Designing an antibody against a Spirosoma WYL domain-containing protein

The target is a WYL domain-containing protein from the bacterium Spirosoma, and the sequence used here may be just one domain of it.

Target sequence: MMENSTLQKSLFFTIESAILDQRVIQINVQGAWRTLEPYQLGLSRQGSRKLTLYGYCRDRACVSRTNSRWQFFEIDQISRIELTTYSFLPHVSYSEQADLLHPVFFWVPTSVKACK

The site combines a helical face bearing F12, F13 and E16 with a strand bearing F105, F106 and W107. It also takes in L51, the loop residues R49 and P103, and a short helical stretch at I75 and D76.

The binder is an antibody Fv with a heavy and a light chain, each numbered sequentially from its first residue rather than by an antibody scheme.

Starting design: VH: QVQLQQSGAELVRPGTSVKVSCKASGYTKRRNILEWIKQRPGQGLEWIGVIFINTGAANYNEKFRVKATLTADKSSSTAYMQLSSLTSDDSAVYFCARYDYDYWGQGTLVTVSA VL: DIVMTQAAPSVPVTPGESVSISCRSSKSIDVSKGIGDVFWFLQRPGQSPQVLIYRVSDRASGVPDRFSGSGSGTAFTLRISRVEAEDVGVYYCMQGPVVSGTFGSGTRLEIK

Backbone model:
Amino acid sequence: MMENSTLQKSLFFTIESAILDQRVIQINVQGAWRTLEPYQLGLSRQGSRKLTLYGYCRDRACVSRTNSRWQFFEIDQISRIELTTYSFLPHVSYSEQADLLHPVFFWVPTSVKACK
Amino acid sequence: QVQLQQSGAELVRPGTSVKVSCKASGYTKRRNILEWIKQRPGQGLEWIGVIFINTGAANYNEKFRVKATLTADKSSSTAYMQLSSLTSDDSAVYFCARYDYDYWGQGTLVTVSA
Amino acid sequence: DIVMTQAAPSVPVTPGESVSISCRSSKSIDVSKGIGDVFWFLQRPGQSPQVLIYRVSDRASGVPDRFSGSGSGTAFTLRISRVEAEDVGVYYCMQGPVVSGTFGSGTRLEIK
């Protein structure tokens, strides 16, 4: 009998699926919704080494503080997640250069790897 | 049905290294994530680390960060753990388990003997 | 890191009676987002551990309903009602998000 995994509905594995399937998600962080293309899930390199989502934020609000749509979200700060029906292709400015998170557990599939 | 088959017992000398394996077979889902657990004779369980077989990414209990190195071969769904600079404190049974702990390997006995 | 403490190294029990095994964490554990989890395991002599309880209170497949888990914050309990002879072994609590984990020291269940 196939058992429904305890982690199947978890925030961690929902993000994993979205990254691997290249699905646009909506996340709620401190009461504000964000529409996000999720690219990487890993541990932050500094401080407490928290599980951290790296993604491209489609909302105007994401640009106001960093002048960049590339954002980091500690997943323990995410109160809700919704999968959308929309897919994305990796943004042309995306880089797999990975001093941002360490280690990176999941990342978007790309057509080119470093050792191809 | 998932099975985790671990490599056989090892008798090794202090100061050397040993590499043990855990092969996942049967119905393997999208989550190919294995964990390693140490148990010294008559003692409790210690979490060593986790390996994501599909990406090769690993994370460690800080106590084992220098002692253990986790690697994987995606094509064979096999996880490996190398233990370095062995001492008698490393003599233990080492288990692999799936991340939700519903499946455990049979354990690999490592004996470090002068 | 979180420390999991099982204060009792062993608990004697008469078959048919009920017993509770306690576990405390050094920090509060929140399983509501699925990034933290509290497990209970049984290890019978000569065997690999087996999961009994996940997410504090959810029984694993095939585990009898006489096993129940409870707790929140820093205090967690495994209750075994109507103890049977095959329930002897060592019980471990464990806290673990997917990318880390910490076991308690274990509590041996012994038949008096």

All structures and outcomes here come from a structural model, so they are plausible predictions that no experiment has checked. Each variant is made from the best design so far, called the parent, and is compared with it.

1. What happens when heavy N59R and heavy D100W are made together? Heavy N59, in CDR-H2, rests against target F105, while heavy D100, in CDR-H3, has no consistent contact with the target. The variant comes out far behind in the prediction, and the starting design remains the parent. The model cannot place it on the target with confidence, so there are no new contacts to read. Both substitutions add bulk and make the antibody less negative, and either could be responsible.

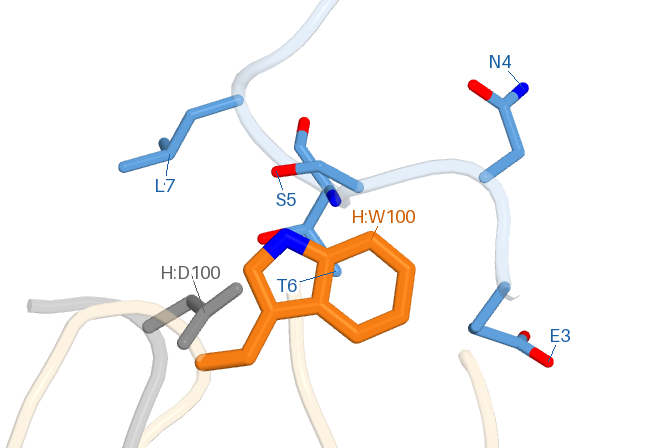
Heavy D100W is laid onto the parent's pose near target E3 to L7, with the old side chain gray, the new one orange and target residues blue. These views use one predicted model apiece and draw its polar contacts as dashes; the discussion ignores those that don't recur across predictions.

2. How does heavy Y99E fare? Heavy Y99, in CDR-H3, lies against the ring of target F13. The result is a large predicted loss, with no reliable pose, and the parent stays. Glutamate replaces a broad aromatic surface with a negative charge that prefers water, which is probably a poor match for a phenylalanine.

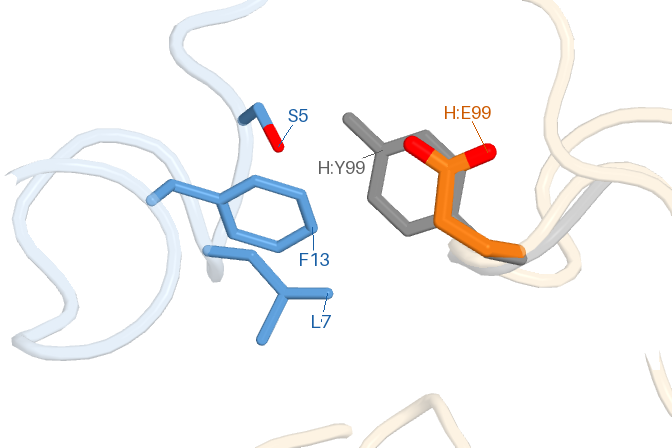
Heavy Y99E is laid onto the parent's pose beside target S5, L7 and F13.

3. What does heavy R31T do? Heavy R31, in CDR-H1, leans on target F13 and forms a salt bridge with target E16. This variant falls far behind in the prediction and is set aside, again without a trustworthy pose. Arginine can lay its long side chain along a ring while its charged tip meets a carboxylate. Threonine is short and neutral, so it likely gives up both roles.

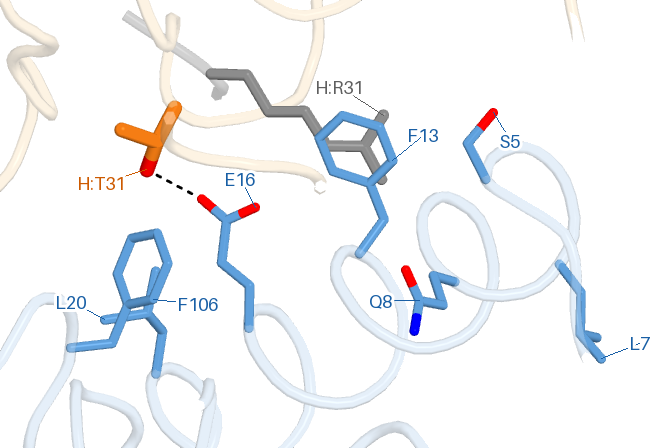
Heavy R31T is shown with target residues including F13, E16, L20 and F106.

4. What follows from light V98I? Light V98, in CDR-L3, sits against target F12 and F13. The substitution brings a predicted gain, and this variant becomes the parent. Light I98 touches the same rings, while the pose shifts and neighboring light V99 loses contact with target F12. Isoleucine keeps valine's branched, nonpolar character and adds a carbon, which may fill the space beside the rings more snugly.

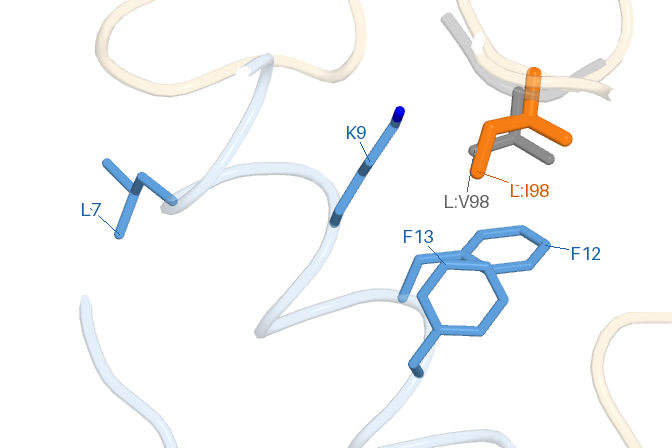
Light V98I is shown with target L7, K9, F12 and F13.

5. What is the effect of light R55S? In the current parent, light R55 in CDR-L2 rests on target S5. The variant comes out about level in the prediction, so the parent is kept. Light S55 only grazes target T6. Removing a long, charged side chain at so little cost suggests that this contact near the target's N-terminus contributes little.

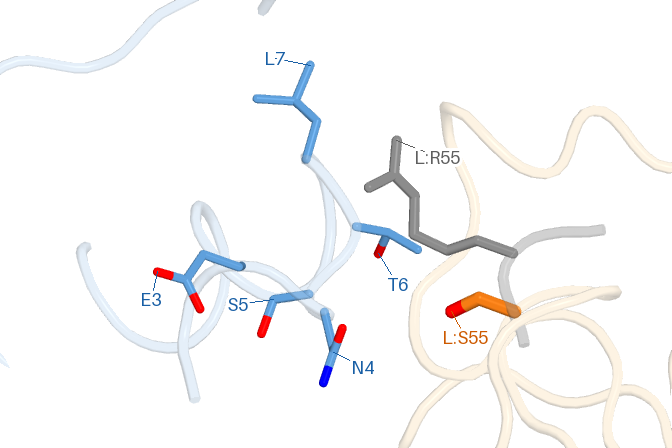
Light R55S is shown beside target E3, N4, S5, T6 and L7.

6. How does heavy N59R behave on its own? In this parent, heavy N59 lies against target F105 and also hydrogen-bonds to target R49. The predicted loss is large, no dependable pose emerges, and the substitution is dropped. Arginine would put a longer, positive side chain next to the positive target R49, so repulsion and crowding are likely causes. This substitution could explain the result of variant 1, though it does not show that heavy D100W is harmless.

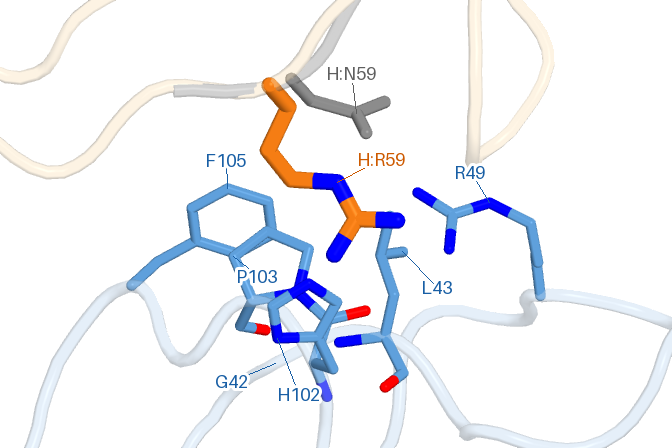
Heavy N59R is laid onto the parent's pose near target L43, R49, P103 and F105.

7. What comes of heavy T55N? Heavy T55, in CDR-H2, hydrogen-bonds to the backbone of target F105 and rests on target W107. The variant comes out ahead in the prediction and becomes the parent, now carrying heavy T55N and light V98I. Heavy N55 keeps both interactions. Elsewhere, heavy N59 gains contact with target P103, and light V99 regains target F12. The amide reaches farther than threonine's hydroxyl and may let the loop settle more comfortably along the strand.

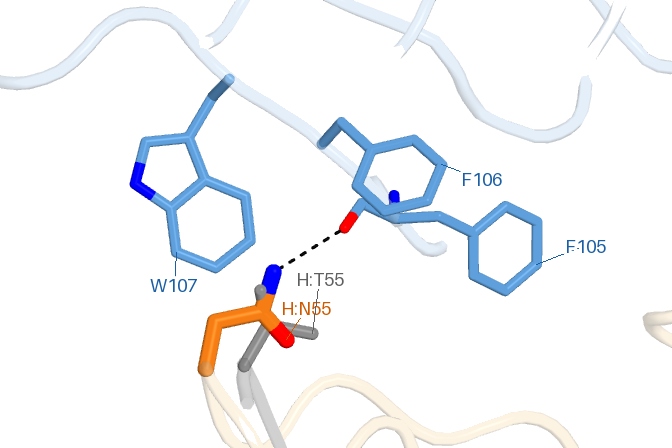
Heavy T55N is shown with target F105, F106 and W107.

8. What happens with light I98V, which restores the starting residue? Light I98 lies against target F12 and F13. The variant comes out behind in the prediction, so isoleucine stays. The pose shifts, and light V98 touches target K9 and F12 but no longer F13. Light I35 loses target D76, while heavy D100 gains a salt bridge with target K9. Isoleucine is thus favored with either residue at heavy 55, probably because it fits the pair of rings better.

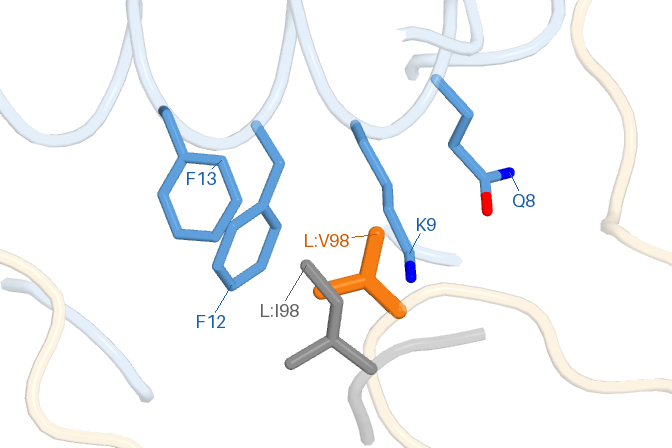
Light I98V is shown with target Q8, K9, F12 and F13.

9. How do heavy I33Y and heavy D100G fare as a pair? Heavy I33, in CDR-H1, touches target F13, and heavy D100 has no lasting target contact in the parent. The pair gives a predicted loss and is not kept. Heavy Y33 reaches target F12, F13 and F106 and hydrogen-bonds to E16, while heavy G100 stays out of contact. Light K33 gains a hydrogen bond to the backbone of target I78, and the backbone of light G34 gains one to target S10, but heavy N59 loses target P103. These mostly richer contacts do not explain the loss. Tyrosine may crowd the interface or glycine may loosen CDR-H3, and this variant cannot separate the two.

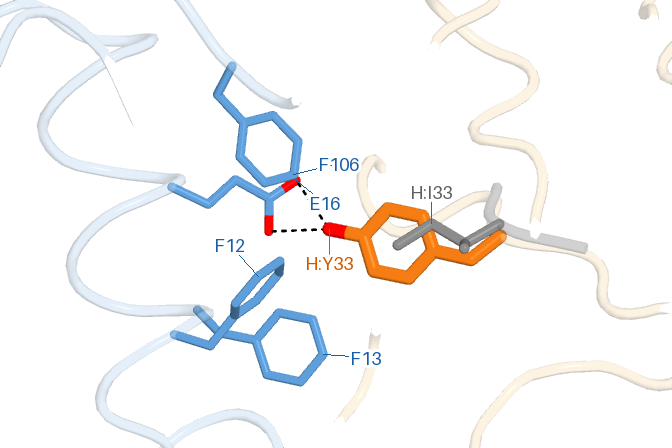
Heavy I33Y is shown with target F12, F13, E16 and F106.

10. What do heavy N55S and light V99I do together? Heavy N55 bonds to the backbone of target F105 and rests on W107, while light V99, in CDR-L3, nestles among target F12, L51 and F105. The prediction puts this variant behind, and the parent stands. Heavy S55 still touches W107 but lacks the hydrogen bond, and light I99 retains only F105. Heavy N59 also loses target P103 and F105, and light I35 loses target D76. Serine may be too short, or isoleucine too large for its niche, but neither is tested alone.

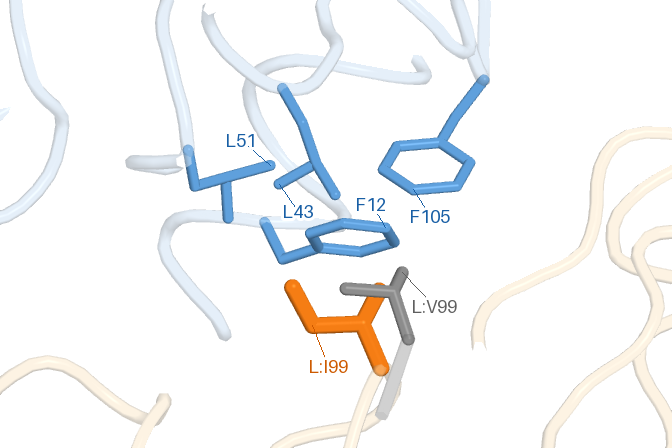
Light V99I is shown with target F12, L43, L51 and F105.

11. What is the result of heavy Y99L? Heavy Y99 still lies against target F13. The outcome is a predicted loss, so tyrosine is retained. Heavy L99 does touch F13, but light I98 loses its own contact with that ring. Leucine keeps a pose where glutamate, in an earlier parent, does not. Together these results suggest that nonpolar surface matters here and that a flat aromatic ring supplies it best.

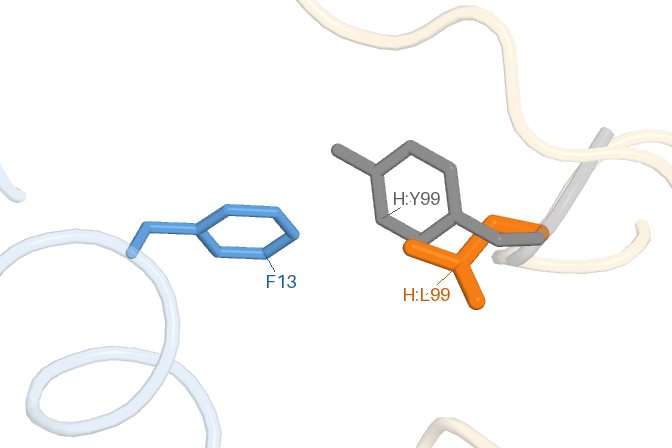
Heavy Y99L is shown beside target F13.

12. What happens when light K33N is combined with light I35D? Both sit in CDR-L1, where light K33 hydrogen-bonds to the backbone of target D76 and light I35 rests on target I75 and D76. The variant comes out behind in the prediction and is discarded. Light N33 only brushes D76, and light D35 puts a negative charge close to that same acidic residue. The pose shifts, with heavy D100 forming a salt bridge to target K9 and light I98 also touching K9. The lost hydrogen bond, lost packing and charge repulsion could each contribute.

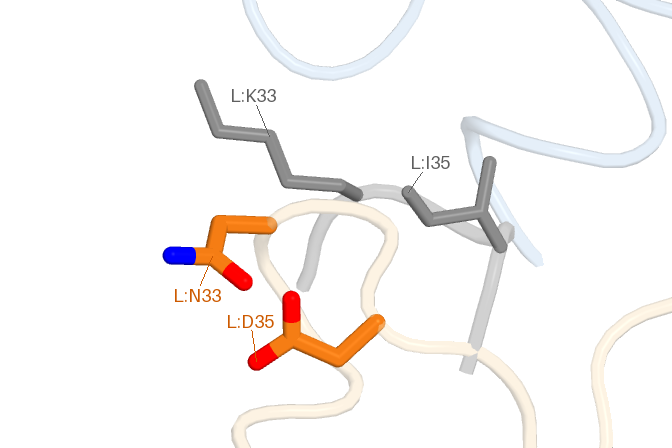
Light K33N and light I35D are shown with the parent laid onto the variant's pose, and no target residue is near enough to be drawn.

13. How does heavy A57L with light D58V turn out? Heavy A57, in CDR-H2, sits against target F105, and light D58, in CDR-L2, just skims target S5. A large predicted loss follows, the model finds no convincing pose, and the parent is unchanged. Leucine may not fit where alanine's methyl meets the ring, although the light chain substitution cannot be ruled out.

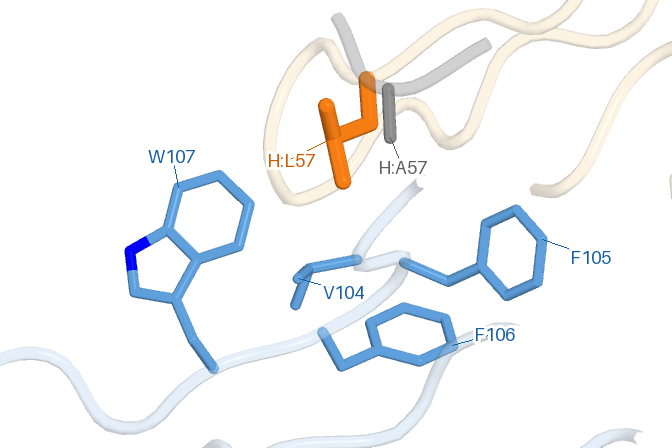
Heavy A57L is shown with target V104, F105, F106 and W107.

14. What does light D37N do? Light D37, in CDR-L1, makes no regular contact with the target. The prediction is essentially unchanged, and the substitution is not adopted. Light N37 likewise stays out of contact, so trading the charge for an amide of similar size appears to matter little on its own.

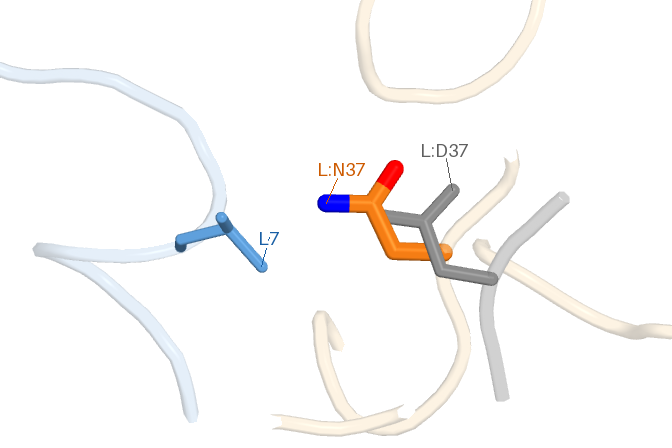
Light D37N is shown with target L7.

15. What happens when light D37N is paired with light P97D? Neither light D37 nor light P97, in CDR-L3, touches the target consistently. This variant comes out ahead in the prediction, and both substitutions are carried forward. Light N37 remains out of contact, and light D97 only grazes target L51, so direct contacts do not account for the gain. Because light D37N alone is neutral, light P97D is implicated, by itself or in combination. Removing proline may free the loop that presents light I98 and V99.

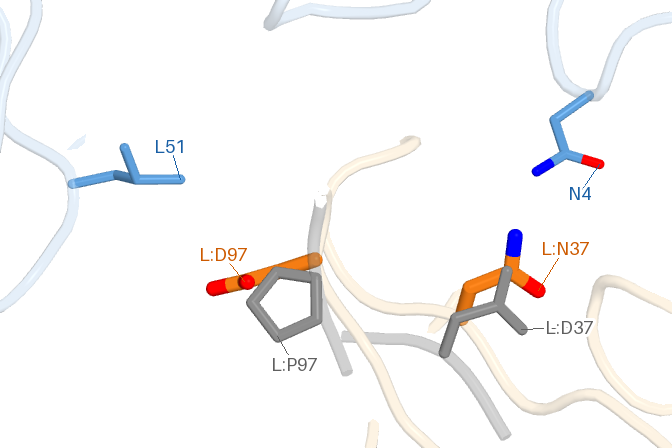
Light P97D and light D37N are shown with target N4 and L51.

The best design overall is variant 15, which carries heavy T55N and light D37N, P97D and V98I. It comes out far ahead of the starting design in the prediction, and its interface is modelled with confidence.

Final design: VH: QVQLQQSGAELVRPGTSVKVSCKASGYTKRRNILEWIKQRPGQGLEWIGVIFINNGAANYNEKFRVKATLTADKSSSTAYMQLSSLTSDDSAVYFCARYDYDYWGQGTLVTVSA VL: DIVMTQAAPSVPVTPGESVSISCRSSKSIDVSKGIGNVFWFLQRPGQSPQVLIYRVSDRASGVPDRFSGSGSGTAFTLRISRVEAEDVGVYYCMQGDIVSGTFGSGTRLEIK

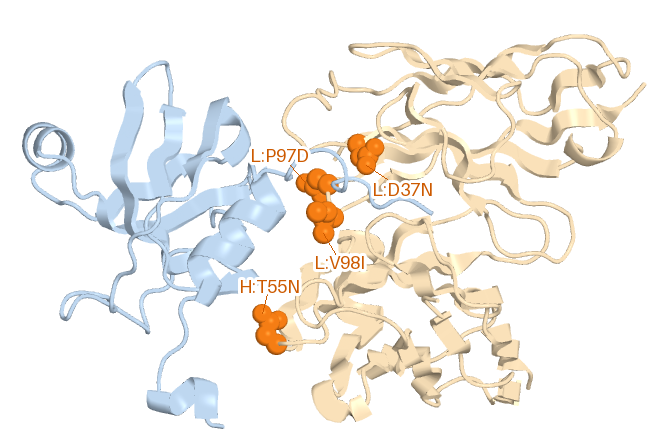
The whole final complex is shown with the target pale blue, the binder pale orange and the side chains that differ from the start as orange spheres.

The predictions favor a binder that covers the target's aromatic residues with closely fitted side chains. Target F13 is met by heavy R31, I33 and Y99 and light I98, and target F12 by heavy F52 and light I98 and V99. The preferred choices are an aromatic ring at heavy 99, isoleucine over valine at light 98, and arginine over threonine at heavy 31. In the final model, heavy R31 no longer shows its salt bridge to target E16, while heavy R30 pairs with target D21.

Along target F105 to W107, the predictions favor asparagine at heavy 55 for the backbone hydrogen bond, and asparagine over arginine at heavy 59 beside target R49. Heavy F52 covers target F105 and F106. Compact residues at heavy 57 and light 99, and lysine at light 33 with isoleucine at light 35 near target D76, also look worth keeping, though that evidence comes from paired substitutions. Aspartate at light 97 is favored alongside light N37, for reasons that remain uncertain.

The predictions argue against an acidic residue facing target F13, added positive charge beside target R49 and, more tentatively, negative charge beside target D76. Extra contacts are not enough by themselves, since both heavy Y33 and the salt bridge to target K9 appear only in variants that come out behind.